The binder covered a largely nonpolar surface on a phospholipase A2 domain-containing protein from Microvirga, formed by a late helix, the loop after it and the N-terminal segment, with charged residues along one edge. All structures and binding outcomes described here were predicted by computer, and none was measured.

Target sequence: MFHGNWCGAGDADRASPIDALDRACRAHDLCYERHGRGACLCDKAILETTATLVKSPEVPEAVRSKAATVNSLFSAALCTETAKIPR

Starting binder sequence: MRKLKEFLKKAKRFQRILPRILEQFENGGNKEEAEEIKSAFKKYEKIMREAEELLKSGSDEEAIIKLLEKASEELRRLI

The predicted pose of the binder on its target:
Amino acid sequence: MFHGNWCGAGDADRASPIDALDRACRAHDLCYERHGRGACLCDKAILETTATLVKSPEVPEAVRSKAATVNSLFSAALCTETAKIPR
Amino acid sequence: MRKLKEFLKKAKRFQRILPRILEQFENGGNKEEAEEIKSAFKKYEKIMREAEELLKSGSDEEAIIKLLEKASEELRRLI
């Protein structure tokens, strides 16, 4: 697990997120469940949130550094514009 | 093709910071996780080299996009 209960590979038993970065990862994981893996709206959301976290002085520096890593990773990932909500 | 070239330029910058990202995982004290990340980065870099070669050879945009989607999945597995 890269960070917390939601930032990383595998099943996190849906435990409570430990901080703001972990909350962003949870929102992203749940977004993929709803909209499909790789959905651009999901990736755009975590990019925006992690960019804010990087600049937030109230967030511990270690967490800001990991937020920058998450932001860089999804900036380099090609997302899918055609993901559709299942009916 | 212009947006595809801009994406590849951005991906090259990301590739330069991969050693720092791997260090982050190693400093977390989980050697097994660090080896998995290293393996994923290696696959990602190989696929990205293939995409660059297709771009240089003038291959169809669809073929290049398919490789980029494959490379992107290697990154998504990590987070």
């Amino acid at each position: 697990m890269f960070h917390g209960n939601w930032c990383g590979a595998g099943d996190a038993d849906r435990a409570s997120p430990i901080d703001a970065l972990d909350r962003a990862c949870r929102a992203h994981d749940l977004c993929y469940e709803r909209h499909g893996r790789g959905a651009c709206l999901c990736d755009k959301a975590i990019l925006e949130t992690t960019a804010t976290l990087v600049k937030s002085p109230e967030v511990p520096e270690a967490v800001r550094s990991k937020a920058a890593t998450v932001n860089s990773l999804f900036s380099a990932a090609l997302c899918t514009e055609t993901a559709k909500i299942p009916r | 093709m212009r947006k595809l070239k801009e994406f590849l330029k951005k991906a090259k910058r990301f590739q330069r910071i991969l050693p720092r990202i791997l260090e982050q995982f190693e400093n977390g004290g989980n050697k097994e996780e660090a080896e998995e990340i290293k393996s994923a980065f290696k696959k990602y870099e190989k696929i990205m080299r293939e995409a660059e070669e297709l771009l240089k050879s003038g291959s169809d945009e669809e073929a290049i996009i398919k490789l980029l989607e494959k490379a992107s999945e290697e990154l998504r597995r990590l987070i």

The 79-residue minibinder engaged this surface mainly through its first and third helices. Each mutant was compared with the working design, the best sequence at that point. Replacements always refer to binder positions.

Mutant 1 combined F to S at position 14 with L to W at position 75, which was predicted to be detrimental to binding. F14, in helix 1, had covered target S72, L73 and A76, whereas serine only grazed the surface. W75, in helix 3, kept leucine's contacts with target L73 and A76. Losing the phenyl ring was the more evident cost, although the replacements were not separated.

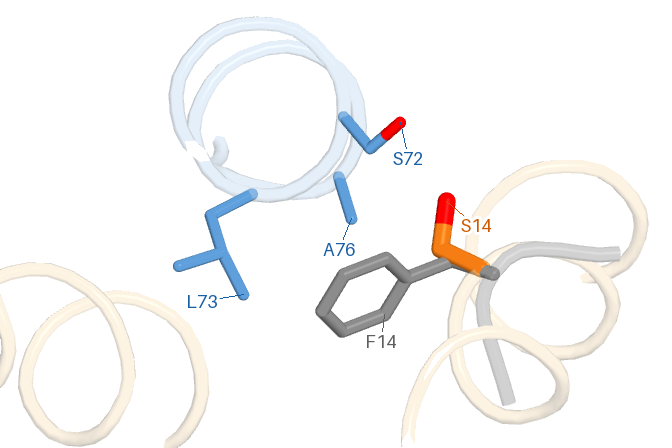
F to S at position 14 beside target S72, L73 and A76, with the old side chain gray, the new one orange and target residues blue. Throughout, dashed lines are the polar contacts of just the one model drawn; only those that persist from model to model count as bonds in the text.

With R to K at position 76 and I to T at position 79, mutant 2 was predicted to bind less well. Lysine preserved arginine's salt bridge to target D43 and its hydrogen bonds to Y32 and the L78 backbone. At the binder's C terminus, threonine retained the backbone hydrogen bond to target G8 but lost F2, suggesting that it was too small or polar for this site.

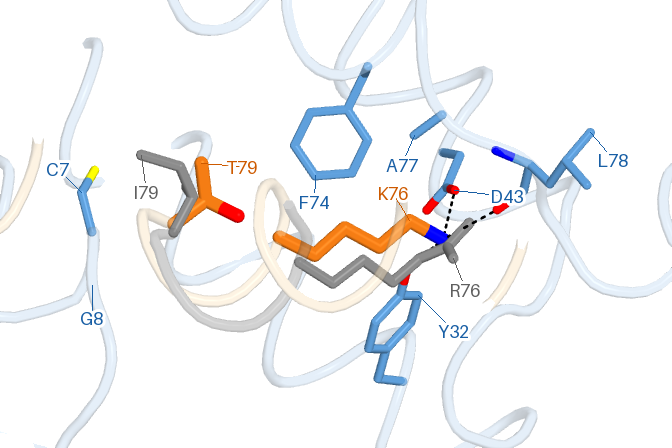
R to K at position 76 and I to T at position 79, with target G8, Y32, D43 and F74.

Mutant 3, carrying K to R at position 10 and R to W at position 76, was expected to be less able to bind. R10 gained a hydrogen bond to the target S75 backbone. Tryptophan lay against target Y32, R37 and G38 but gave up arginine's polar interactions, so the loss of a partner for target D43 may have outweighed that gain.

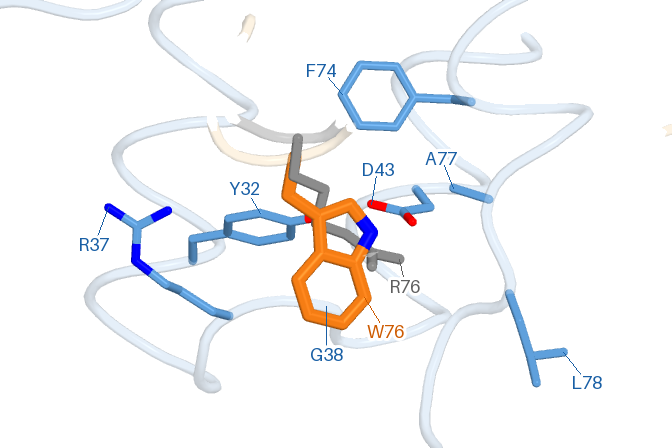
R to W at position 76, with target Y32, R37, G38 and D43.

In mutant 4, S to D at position 72 was computed to impair binding. Like serine, aspartate touched target A77 and L78 and hydrogen-bonded to the L78 backbone, but binder F7 lost contact with target A76 and A77. A carboxylate may have been poorly accommodated against this nonpolar loop.

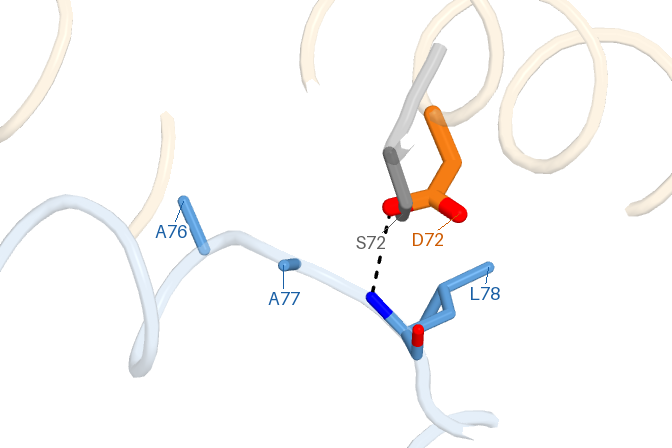
S to D at position 72, with target A76, A77 and L78.

Mutant 5 introduced L to F at position 75, L to A at position 78 and I to E at position 79, and predicted binding was severely compromised. No reliable bound arrangement emerged. Placing a charge where I79 had met target F2, L73 and F74 was a plausible cause, but the other replacements could have contributed.

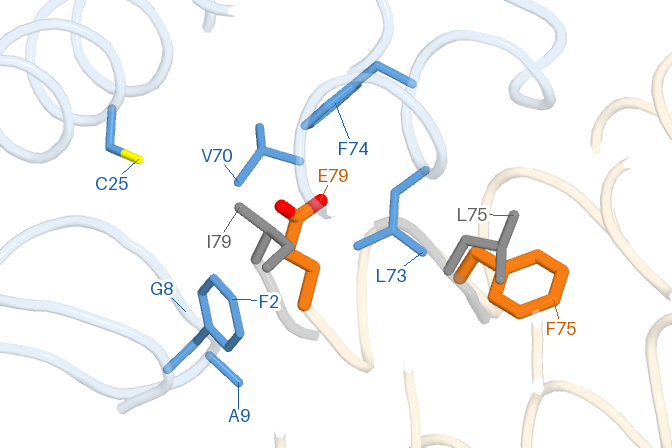
I to E at position 79 and L to F at position 75, with target F2, L73 and F74.

Mutant 6, with F to D at position 7 and S to E at position 72, was modelled as far less able to bind. Its placement on the target was also uncertain. Both original residues had rested against target A77 and L78, where acidic side chains would presumably shed water with little compensation.

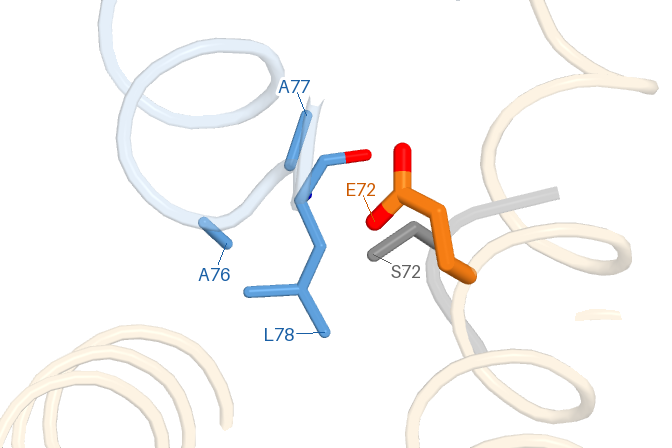
S to E at position 72, with target A76, A77 and L78.

In mutant 7, E to D at position 73 with L to G at position 75 was predicted to be unfavorable. Aspartate maintained the salt bridge to target R37, but glycine lost target A76 and scarcely reached L73. Removing the leucine probably left a gap, and glycine also tends to destabilize helices.

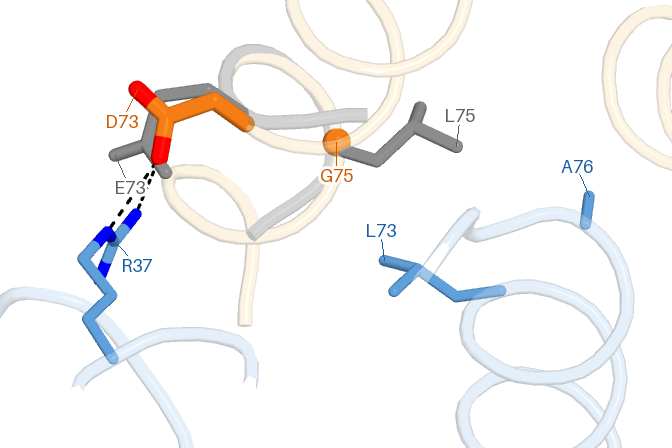
L to G at position 75 and E to D at position 73, with target R37, L73 and A76.

Given I to V at position 21 and E to Y at position 69, mutant 8 was predicted to show improved binding. Valine kept isoleucine's contact with target T69. Whereas glutamate had only brushed target L78, tyrosine lay against it and hydrogen-bonded to the C79 backbone. This made tyrosine the likelier contributor, though it was not tested alone. Both replacements entered the working design.

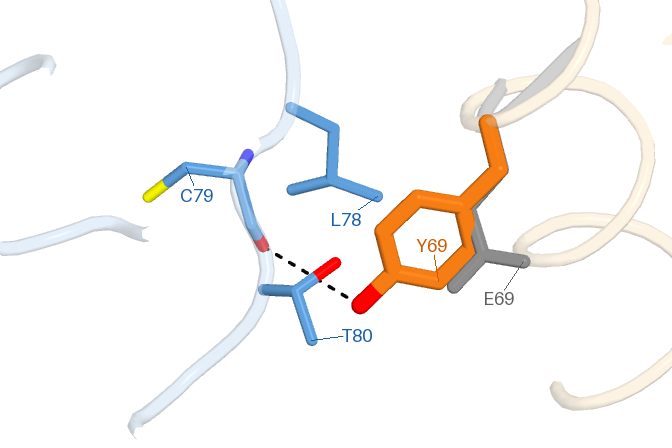
E to Y at position 69, with target L78, C79 and T80.

Mutant 9 carried F to E at position 14, Y to H at position 44 and L to V at position 75, and was expected to be much less able to bind. E14 retained only target A76, V75 retained only L73, and H44, in helix 2, lost tyrosine's marginal contact with A76. Binder F7 also left target A76 and A77, consistent with a general loosening of the nonpolar interface.

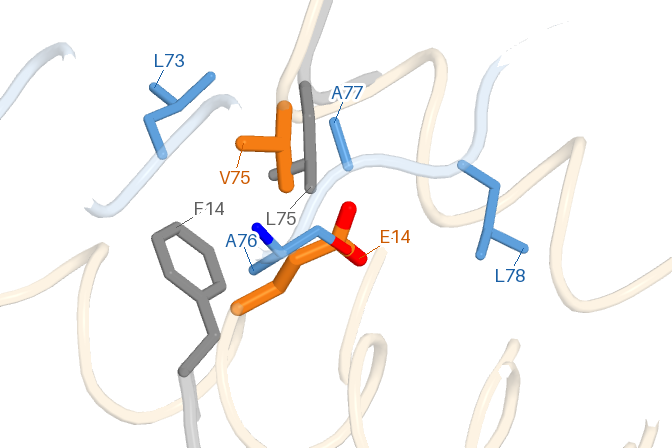
F to E at position 14 and L to V at position 75, with target L73, A76, A77 and L78 and the old binder superimposed on the new pose.

In mutant 10, V to L at position 21 with Q to N at position 24 was predicted to be neutral. Leucine still touched target T69, and the shorter amide kept its hydrogen bond to T69 while losing S65. This edge appeared to tolerate conservative changes, and the working design was left unchanged.

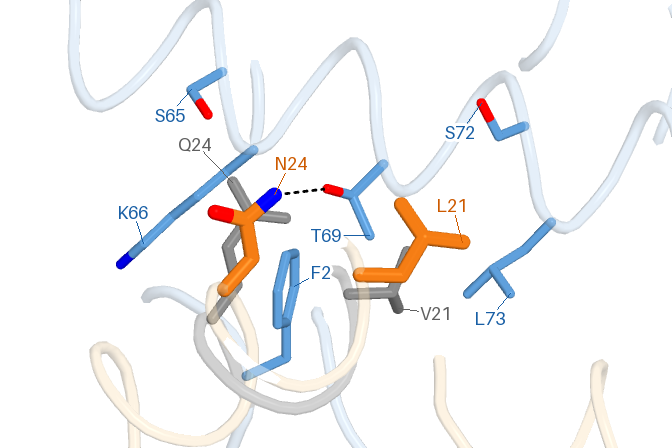
Q to N at position 24 and V to L at position 21, with target S65 and T69.

With K to L at position 10, F to K at position 14 and E to V at position 73, mutant 11 was computed to bind far more weakly. Position 10 remained peripheral, K14 lost phenylalanine's contact with target L73, and V73 abolished the salt bridge to target R37. Either loss could have mattered, as could the new charge beside a nonpolar patch.

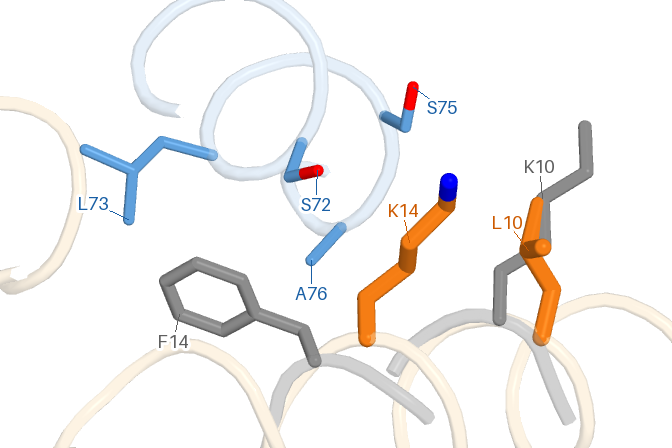
F to K at position 14 and K to L at position 10, with target S72, L73, S75 and A76.

Mutant 12, bearing F to Y at position 14 and L to I at position 75, was expected to be a poorer binder. Tyrosine preserved the contacts of phenylalanine, but isoleucine lost target A76, and binder I79 lost target F2. Side-chain shape thus seemed important here, although a penalty from the added hydroxyl could not be excluded.

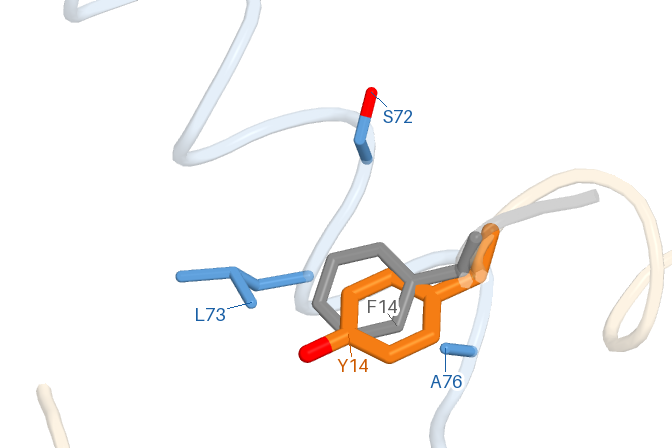
F to Y at position 14, with target S72, L73 and A76.

In mutant 13, L to Y at position 75 was computed to be detrimental. Tyrosine formed hydrogen bonds to the backbone of target L73 and A77, yet it lost A76, while binder S72 no longer nestled against target L78 and binder I79 lost F2. The new bonds apparently did not compensate for disturbing the close fit that leucine allowed.

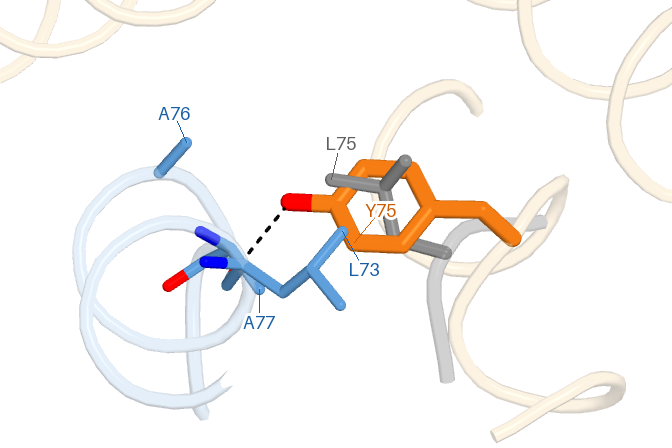
L to Y at position 75, with target L73, A76 and A77.

Mutant 14 combined K to R at position 10, N to S at position 30 and R to Q at position 76, and predicted binding was enhanced. R10 again reached the target S75 backbone, while loop position 30 remained off the interface. Q76 exchanged the salt bridge to target D43 for a hydrogen bond and fitted against Y32, F74 and A77. Binder E73 lost its salt bridge to target R37, and Y69 its hydrogen bond to C79. Since R10 had also been in mutant 3, glutamine probably suited this partly polar site better than tryptophan, though no individual contribution was isolated. All three replacements were carried forward.

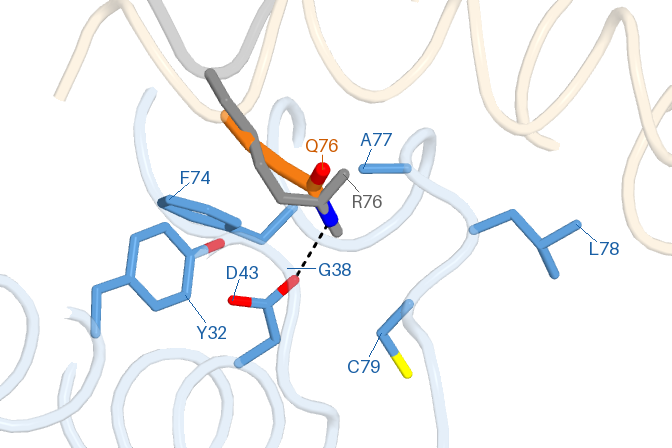
R to Q at position 76, with target Y32, D43, F74 and A77.

Mutant 15, with V to Y at position 21, was modelled as less able to bind. The ring reached beyond target T69 to F2 and L73, but binder I79 lost F2. An aromatic residue may have crowded a site that accepted valine, leucine and isoleucine.

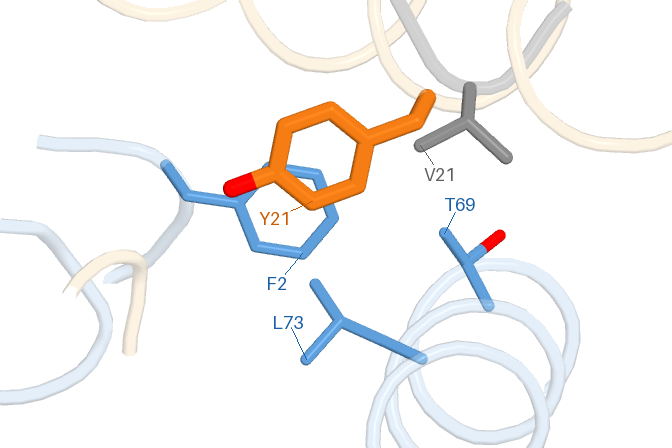
V to Y at position 21, with target F2, T69 and L73.

In mutant 16, F to M at position 14, I to W at position 37 and R to N at position 77 were together predicted to be strongly detrimental. M14 exchanged target S72 for A77, while the formerly marginal positions 37 and 77 engaged target L73 and R37, respectively. The binder shifted, separating its F7 from target A76 and A77 and its R10 from S75. The new contacts apparently came at the expense of the established fit.

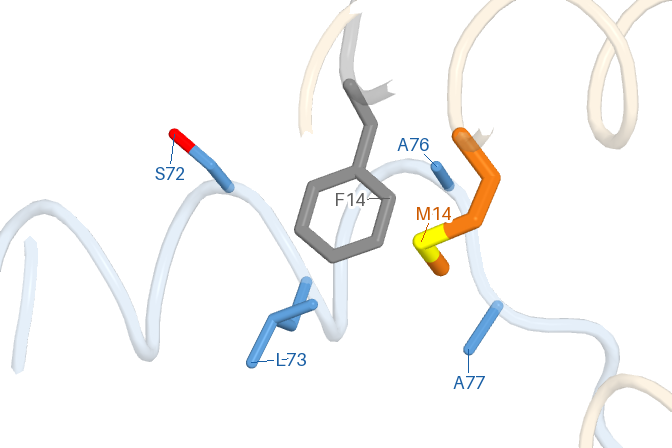
F to M at position 14, with target S72, L73, A76 and A77.

With A to S at position 11, mutant 17 was predicted to bind about as well as before. Both small side chains only skimmed target A76, and the hydroxyl found no partner on the target. The replacement was not retained.

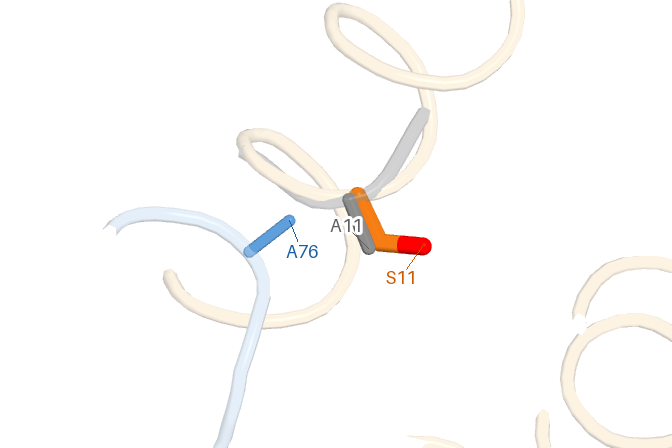
A to S at position 11, with target A76.

Mutant 18, carrying G to S at position 28, was expected to be better able to bind. Glycine, at the end of helix 1, had made only glancing contact with target M1 and F2. Serine rested against F2 and hydrogen-bonded to its backbone and to target K66, which probably secured this end of the interface. It joined the working design.

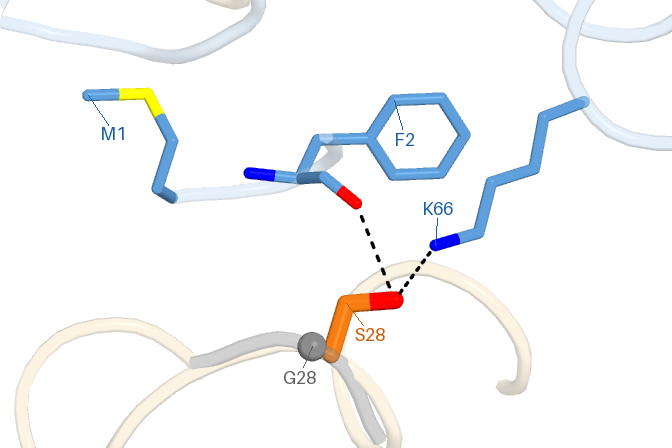
G to S at position 28, with target M1, F2 and K66.

In mutant 19, E to L at position 74 was predicted to be neutral. Neither side chain at this helix 3 position made lasting contact with the target, and the replacement was not adopted.

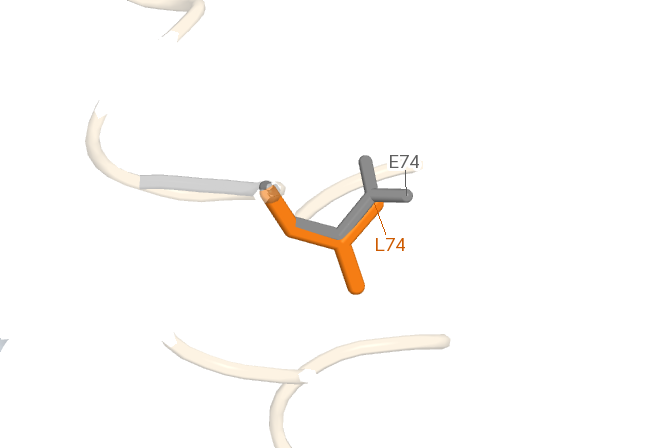
E to L at position 74, with no target residue close enough to be drawn.

The best design overall was mutant 18, which differed from the start by R10, V21, S28, S30, Y69 and Q76. It was predicted to bind far better than the starting binder, through a confidently modelled interface.

Final binder sequence: MRKLKEFLKRAKRFQRILPRVLEQFENSGSKEEAEEIKSAFKKYEKIMREAEELLKSGSDEEAIIKLLYKASEELQRLI

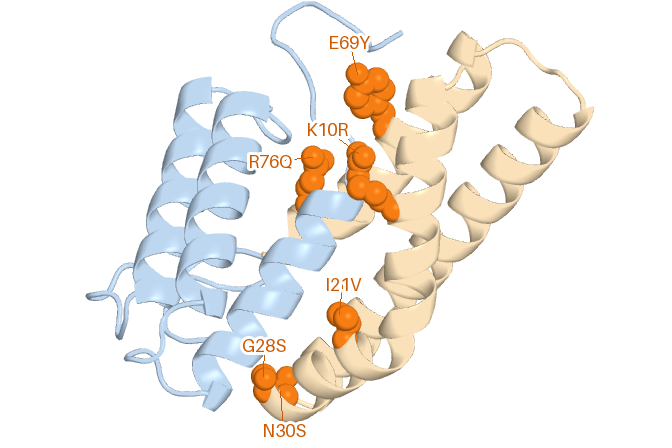
The final complex, with the target pale blue, the binder pale orange and side chains that differ from the start shown as orange spheres.

Overall, the predictions favored a closely fitting hydrophobic center, with binder F7, F14, L75 and I79 covering target F2, L73, F74 and A76 through L78. Of these positions, only 75 was varied alone, but every mutant that altered any of them fared worse. Around this center, the predictions favored a small neutral residue at binder position 72, an aliphatic one at 21, an amide at 24 and serine at 28 to link target F2 and K66. Tyrosine at 69 against target L78, arginine at 10 near the target S75 backbone and glutamine at 76 facing target D43 were favored as parts of combinations, and the starting salt bridges proved dispensable in the model. The changes to avoid were charges against the nonpolar surface, loss of side-chain volume at the center, and large rings at binder positions 21, 75 and 76.